Researcher: The target is a DUF2442 domain-containing protein from bacteria, and the binder is a nanobody. The site is awkward: greasy strand residues (L25, I29, L31, L41) lie among charged ones (K23, D27, D43), beside a loop carrying Y90, Y92, P93, V95 and F98. A binder has to cover the grease without stranding the charges. Here are the two chains, numbered by simple count rather than an antibody scheme.

Target: MYIMDGIVYAGEPTESLEITKVKPLDDMIMLITFSNGETKLFDATILTGPVYEPLKDDKIFKNPVIEYGVITWNNGNIDCSPEYSYKNSYDYPEVSSF

Starting nanobody: QVQLQESGGGSVQAGGSLTLSCAASGYTSSIRIMGWFRQAPGKENEGVAAIDVIFGTTTYADSVKGRFTISRDNAKDTVYLRMNSLKPEDTAIYYCASKSWSSSLGGLVKYWGQGTQVTVSS

Structure prediction before any mutation:
């Protein structure tokens, strides 16, 4: 149990992961920069189901907005959590280890 | 998926210059890094220079720093290796390589060109 900003929480305090920058690329791939400083490659084709179908339209996919640390599309109707995207992203290749 | 074609190799005297080109074709929007490796007779394959095609950052082997420059055309499907102050020890087959996204393999894959010979005589 811990207290933060006057609110009691039922666990150990952890720093929430947030998305700070996104760059959509071709073929539903995107670069995502997280609050821990990492940049990773996210394959958005893994987002399946009716709510995500509009992302197949490149005009929607290529127009994301970050709202409160979360990727959103389509005026907020579609979102992807920073935790989900972090777990399912690939490391971005470092030029020094090429 | 990605094809790489080197050009610009040849023979020069020590102290001379050459510029290598690597033209990419196929699924070029998948390319994240392009670069050059070389293999001299009797030696292991050695990384020479690389460029990140998204962020533009570069790296060089210590043996070529200050003499070689990697660059990319603004049209983005060709990289160049400008080699100045060439030495006999730069003699090698130079290979273009890329690290490219492959959705069918679910990750990053390395593609190789066929190589181009550079010979530097004393």
């Amino acid at each position: 149990m811990y207290i933060m900003d006057g609110i009691v929480y039922a666990g150990e305090p952890t720093e929430s992961l947030e998305i700070t920058k996104v760059k959509p690329l071709d073929d539903m791939i995107m670069l995502i920069t997280f609050s821990n400083g990492e940049t990773k490659l996210f394959d958005a084709t893994i987002l399946t189901g009716p709510v995500y179908e509009p992302l197949k339209d490149d005009k929607i996919f290529k127009n994301p907005v970050i709202e409160y640390g979360v990727i959103t599309w389509n005026n907020g109707n579609i979102d992807c959590s920073p935790e989900y995207s972090y777990k399912n992203s690939y490391d971005y290749p470092e030029v020094s280890s090429f | 998926q990605v094809q790489l074609q080197e050009s610009g190799g040849g023979s020069v005297q020590a102290g001379g210059s050459l510029t290598l080109s690597c033209a990419a074709s196929g699924y070029t929007s998948s390319i994240r890094i392009m670069g050059w490796f070389r293999q001299a007779p009797g030696k292991e394959n050695e990384g020479v220079a690389a460029i990140d095609v998204i962020f533009g950052t570069t790296t060089y082997a210590d043996s070529v720093k200050g003499r070689f420059t990697i660059s990319r055309d603004n049209a983005k499907d060709t990289v160049y290796l400008r080699m100045n102050s060439l030495k006999p020890e730069d003699t090698a087959i130079y290979y273009c390589a890329s690290k490219s996204w492959s959705s069918s393999l679910g990750g990053l894959v390395k593609y190789w060109g066929q190589g181009t010979q550079v010979t530097v005589s004393s």

Modeller: One caution first: the structures are predicted, and every verdict on binding is computed from them, not measured at the bench.

Researcher: The first step joins three mutations, Y27H/A50E/S98Q. In CDR1, Y27 hydrogen-bonds to the target's D27; in CDR2, A50 sits against F98; in CDR3, S98 only grazes F98. Does the set confer improved predicted recognition of the target?

Modeller: No, predicted recognition worsens, and by a lot, so the starting design remains the running best. The model can't place the triple mutant with confidence, leaving no new contacts to read. A charged E50 near greasy F98 may be part of the trouble, but the three changes can't be separated.

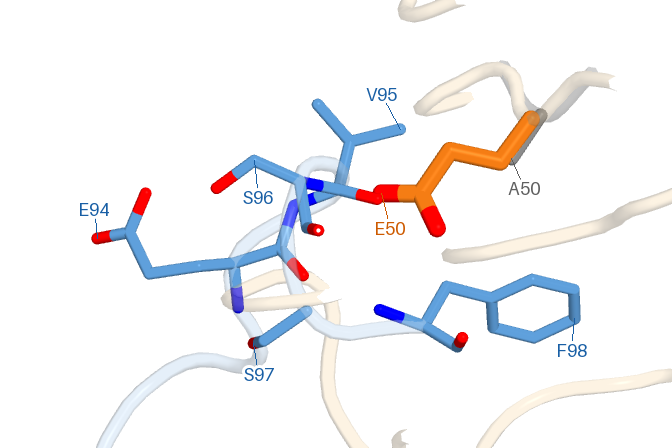
A50E in orange over the original alanine in gray, laid onto the earlier design's pose, with the target's E94, V95, S96, S97 and F98 in blue. Throughout, dashed lines are the polar contacts of just the one model drawn; the discussion ignores those that don't recur across predictions.

Researcher: Next is T58W, in CDR2. T58 has only marginal contact with the target's V95. In which direction does the mutation push predicted binding?

Modeller: Upward, so W58 is carried forward. Yet the tryptophan itself still has only marginal contact with V95. Elsewhere, the binder's D52 now reaches V95 and L108 reaches Y92, while I33 loses P93. Those shifts are small, and the contacts don't really explain the gain.

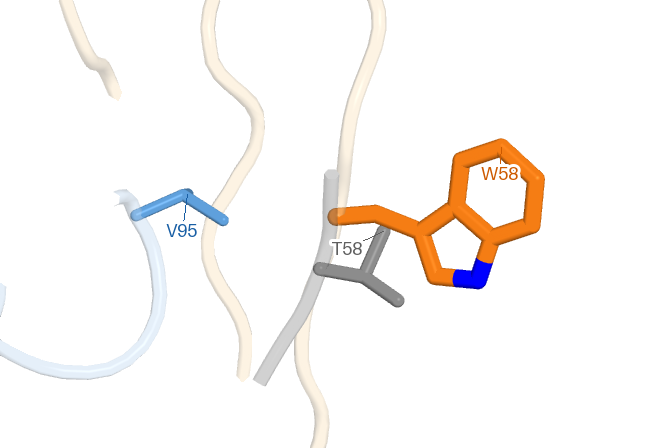
T58W beside the target's V95.

Researcher: Now S103R, in CDR3. S103 is a short polar residue that hardly meets the target's D43. Is this a neutral change as far as predicted binding goes?

Modeller: No, it's predicted to be beneficial, and R103 joins the running best. The arginine forms a salt bridge with D43, rests against it, and hydrogen-bonds to the backbone of D27. The likely reason is charge: a long, positive side chain suits an acidic patch that serine could barely reach.

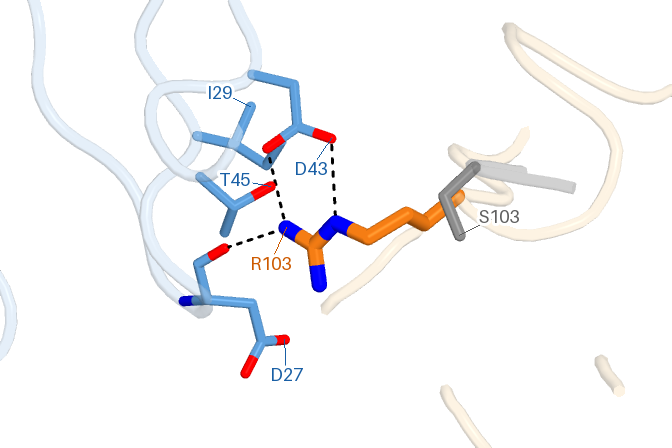
S103R with the target's D27, I29, D43 and T45.

Researcher: Nearby in CDR3, W101 covers the target's I29, L41, D43 and Y90. The mutation is W101H. Is the modelled interaction likely to be reinforced?

Modeller: No, it's likely undermined, and W101 stays. H101 keeps only I29, although the binder's R32 picks up L41. Histidine is smaller and more polar, so it probably covers less of this mostly greasy patch.

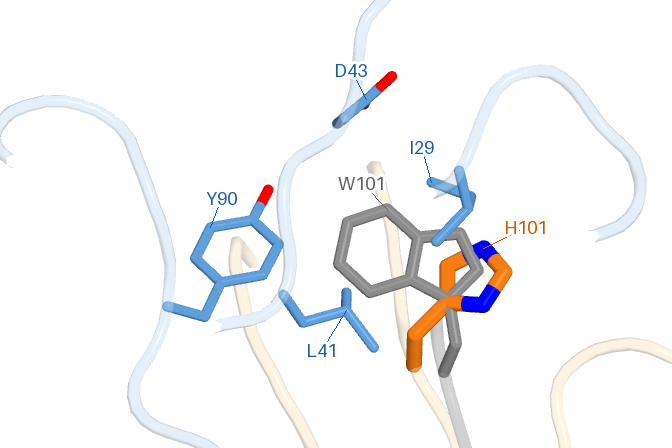
W101H with the target's I29, L41, D43 and Y90.

Researcher: In CDR2, T59 lies against V95 and S96 on the target. Could T59F cost the binder some of its predicted grip?

Modeller: No, the predicted grip stays about as before, so T59 is kept. F59 touches the same two residues. The extra aromatic bulk finds no new partner, which may be why nothing changes.

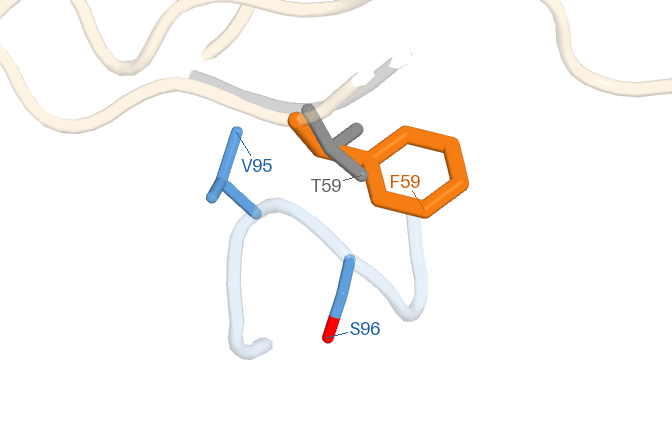
T59F with the target's V95 and S96.

Researcher: F55, also in CDR2, packs against the target's L31, T39 and Y92. Does F55I confer improved predicted recognition?

Modeller: No; predicted recognition is essentially unaffected, and F55 is retained. I55 still meets L31 and Y92 but gives up T39. Both side chains are hydrophobic, which probably suffices here; the ring doesn't appear essential.

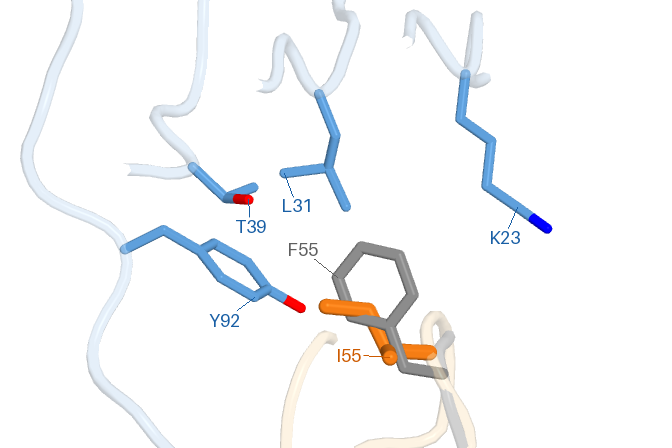
F55I with the target's K23, L31, T39 and Y92.

Researcher: Its neighbour I54 touches K23, L25 and L31 on the target. In which direction does I54M push predicted binding?

Modeller: Downward, so I54 stays. M54 keeps L25 and L31 but loses K23. Around it, the binder's R32 lets go of L25, and R103 gains a salt bridge with D27 while no longer packing on D43. Methionine is greasy too, so hydrophobicity alone isn't the issue; its more flexible chain may simply fit less well.

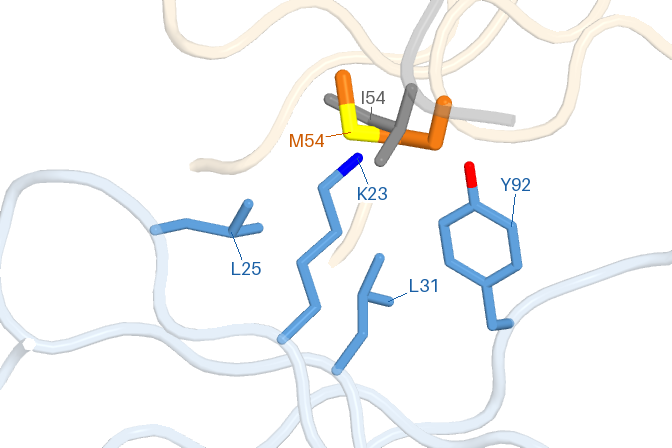
I54M with the target's K23, L25, L31 and Y92.

Researcher: D52, in CDR2, hydrogen-bonds to the target's Y92 and also packs on Y92 and V95. D52N removes the charge and keeps nearly the same size. Is that neutral for predicted binding?

Modeller: No, it's predicted to be strongly detrimental, and D52 remains. N52 still hydrogen-bonds to Y92 and packs on it, but loses V95; the binder's R32 gains L41. With the hydrogen bond intact, the contacts don't account for so large a drop. Losing the negative charge may matter, though no contact shows how.

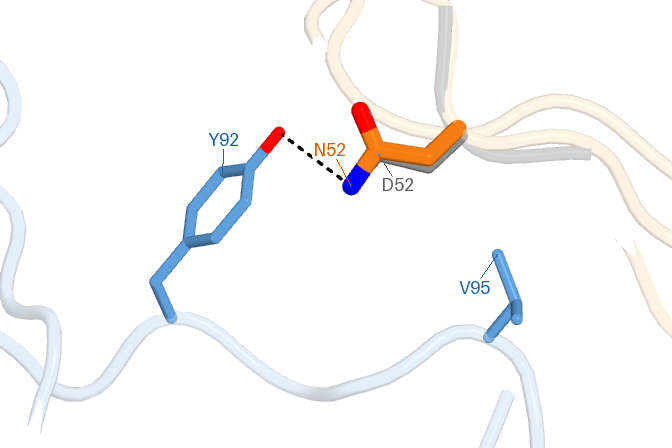
D52N with the target's Y92 and V95.

Researcher: Same position, same starting contacts with Y92 and V95, but a greasy replacement: D52V. Is the modelled interaction likely to be reinforced?

Modeller: No, it's likely undermined, again severely, and D52 stays. There is no trustworthy placement for this variant, so its contacts can't be described. One plain difference is that valine's side chain can't hydrogen-bond to Y92 as aspartate does.

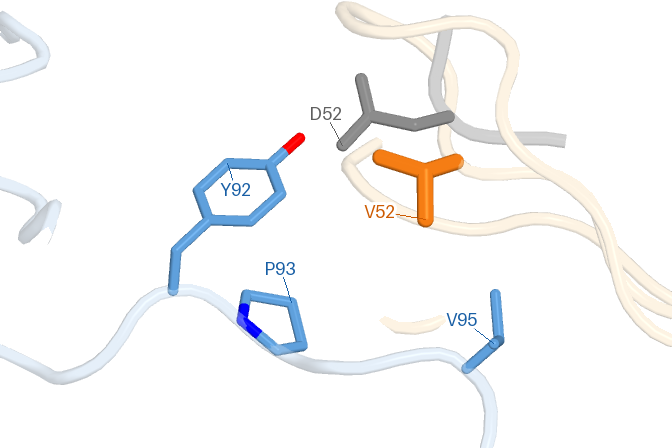
D52V with the target's Y92, P93 and V95.

Researcher: And D52G, which removes the side chain that holds Y92 and V95 altogether? Could it cost the binder some of its predicted grip?

Modeller: Yes, the predicted grip loosens greatly, and D52 is kept once more. G52 has only slight contact with V95. The binder's I33 gains P93, but R32 loses L25 and L108 loses Y92. With no side chain, glycine can't replace the hydrogen bond to Y92.

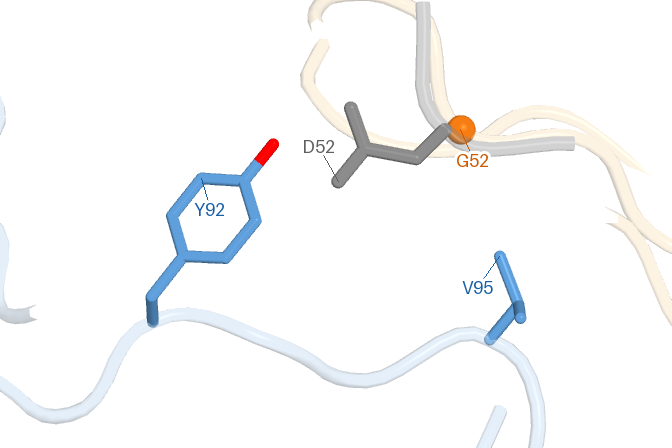
D52G with the target's Y92 and V95.

Researcher: The next step changes three positions together: R32H/G35F/D52S. In CDR1, R32 packs on the target's L25 and Y92, and G35 just brushes F98. D52 has the Y92 and V95 contacts already described. Does the combination confer improved predicted recognition?

Modeller: Yes, predicted recognition improves, and all three mutations are carried forward. H32 hydrogen-bonds to Y92 and packs on it, F35 packs on F98, and S52 barely meets V95. Also, W101 gains a hydrogen bond to D27, I33 trades F98 for P93, and T59 reaches F98, while Y27 no longer packs on D27 and A50 loses most of its contact with F98. Perhaps H32 takes over the hold on Y92 that D52 gave up, but the step doesn't show which mutation deserves credit.

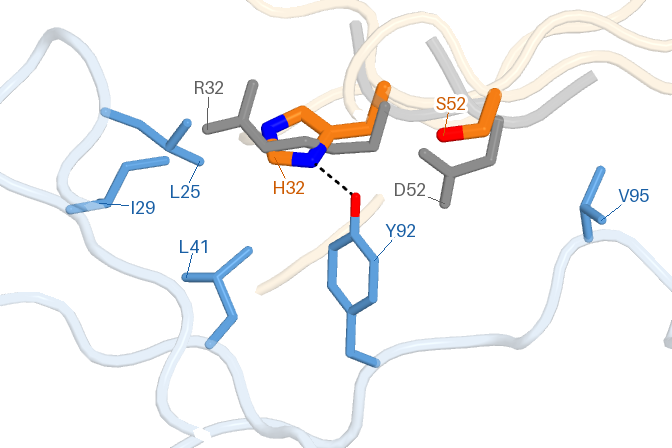
R32H and D52S with the target's L25, I29, L41, Y92 and V95.

Researcher: In this new background A50 has only faint contact with V95 and F98 on the target. In which direction does A50Y push predicted binding?

Modeller: Downward, so A50 stays. That is despite Y50 packing on V95, S97 and F98 and hydrogen-bonding to the backbone of E94, V95 and S96. H32 also gains L41 and K99 gains P93, but T59 loses S96 and F98. More contacts here don't mean a better prediction; the bulky ring may disturb its neighbours.

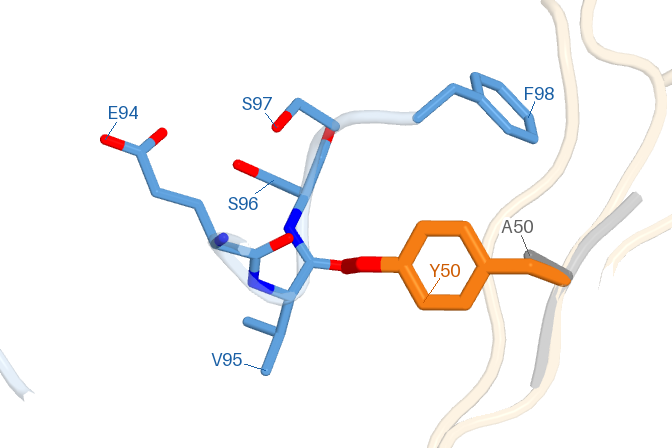
A50Y with the target's E94, V95, S96, S97 and F98.

Researcher: F35 now packs on the target's F98. F35L keeps the grease but drops the ring. Is it neutral for predicted binding?

Modeller: No, it's predicted to be strongly detrimental, and F35 is kept. L35 still packs on F98, but I33 loses P93, W101 loses its hydrogen bond to D27, and R103 loses its salt bridge with D27. An aromatic ring probably suits F98 better than leucine does, though the wider losses may matter as much.

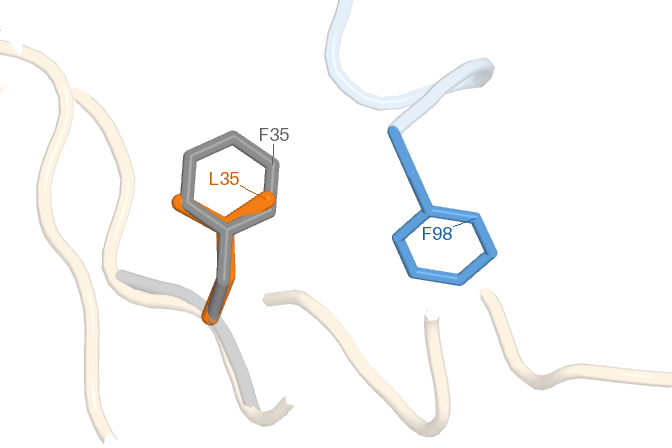
F35L beside the target's F98, with the old binder laid onto the new pose.

Researcher: L108, in CDR3, packs on L41, Y92 and P93 of the target. Is the modelled interaction likely to be reinforced by L108N?

Modeller: No, it's likely undermined, and heavily, so L108 stays. N108 keeps P93 and hydrogen-bonds to the backbone of D91, but gives up L41 and Y92. Elsewhere, I33 gains E94, and K99 gains P93 and the backbone of S97, while T59 loses S96 and W101 loses its hydrogen bond to D27. A polar side chain is probably a poor match for this greasy spot.

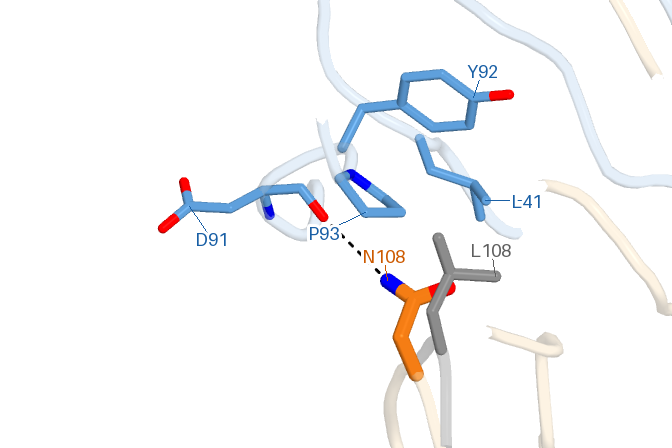
L108N with the target's L41, D91, Y92 and P93.

Researcher: G106, in CDR3, only skims the target's Y90. Could G106A cost the binder some of its predicted grip?

Modeller: No, the predicted grip stays about as before, so G106 remains. A106 does pack on Y90, but one added methyl group is probably too small a gain to register.

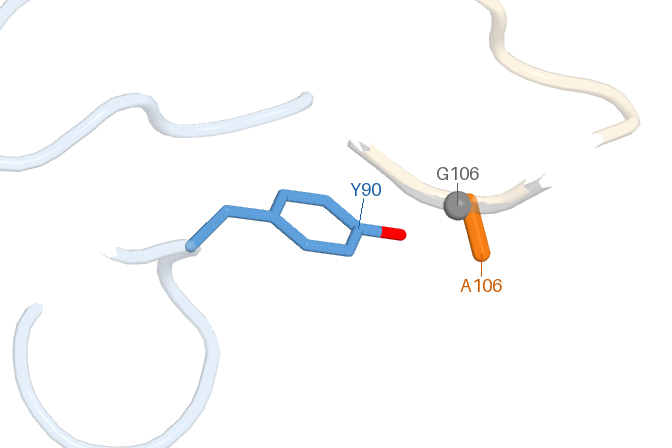
G106A beside the target's Y90.

Researcher: Last, R103H. In the running best, R103 has salt bridges with D27 and D43, packs on D43, and hydrogen-bonds to T45 and the backbone of D27. Does histidine confer improved predicted recognition?

Modeller: No, predicted recognition worsens, and R103 stays. H103 has only weak contact with D43 and T45, and W101 loses its hydrogen bond to D27. Histidine is shorter and less reliably charged, so it is probably a weaker partner for two aspartates.

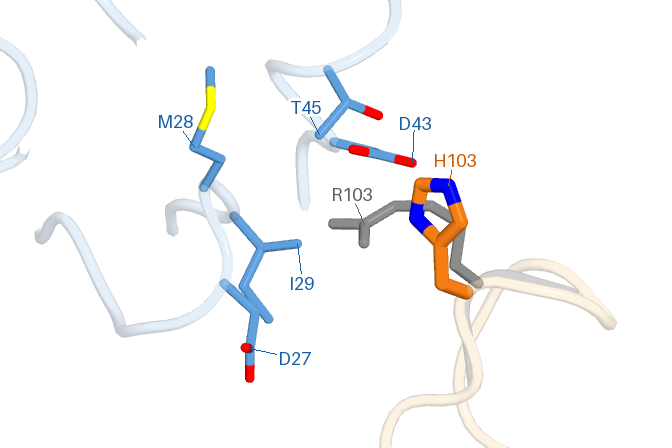
R103H with the target's D27, M28, I29, D43 and T45.

Researcher: Which design stands at the end?

Modeller: The best is the one with T58W/S103R/R32H/G35F/D52S, predicted to be far better than the start, with a confidently modelled interface. Whether it really binds is unknown.

Final nanobody: QVQLQESGGGSVQAGGSLTLSCAASGYTSSIHIMFWFRQAPGKENEGVAAISVIFGTWTYADSVKGRFTISRDNAKDTVYLRMNSLKPEDTAIYYCASKSWSRSLGGLVKYWGQGTQVTVSS

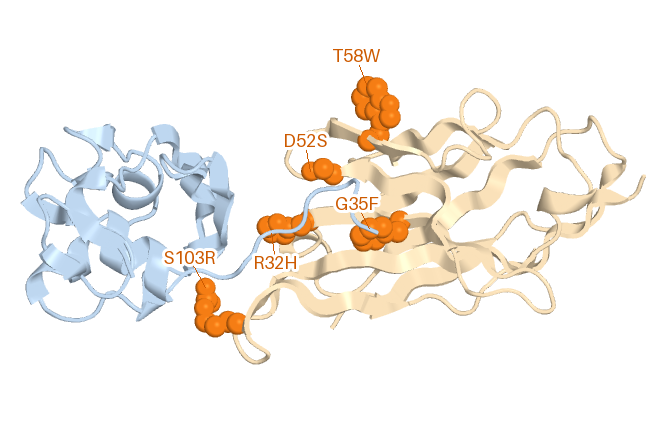
The whole final complex, target in pale blue and nanobody in pale orange, with the side chains that differ from the start as orange spheres.

Researcher: So what does this target want from a binder?

Modeller: The predictions favor a positive, long side chain at 103, where arginine faces D27 and D43; both serine and histidine fare worse. They favor a broad aromatic at 101 over I29, L41, D43 and Y90, and a greasy residue at 108 against L41, Y92 and P93. At 35, phenylalanine against F98 is preferred to leucine.

Researcher: And in CDR2?

Modeller: Isoleucine at 54 is favored over methionine, while 55 accepts either phenylalanine or isoleucine. Position 59 tolerates threonine or phenylalanine, and CDR3's 106 takes glycine or alanine. Tryptophan at 58 helps for reasons the contacts leave unclear. At 50, small alanine beats tyrosine; glutamate appeared only in a failed group, so its own effect is unknown.

Researcher: What about 52, and what should be avoided?

Modeller: With R32 and G35 in place, swapping D52 for asparagine, valine or glycine is predicted to be very harmful. Serine is accepted only alongside H32 and F35, so treat those three as a set. Avoid polar residues at 108, trimming the aromatic at 101, and losing the positive charge at 103. And don't judge by the number of contacts alone: A50Y adds several and still ranks lower.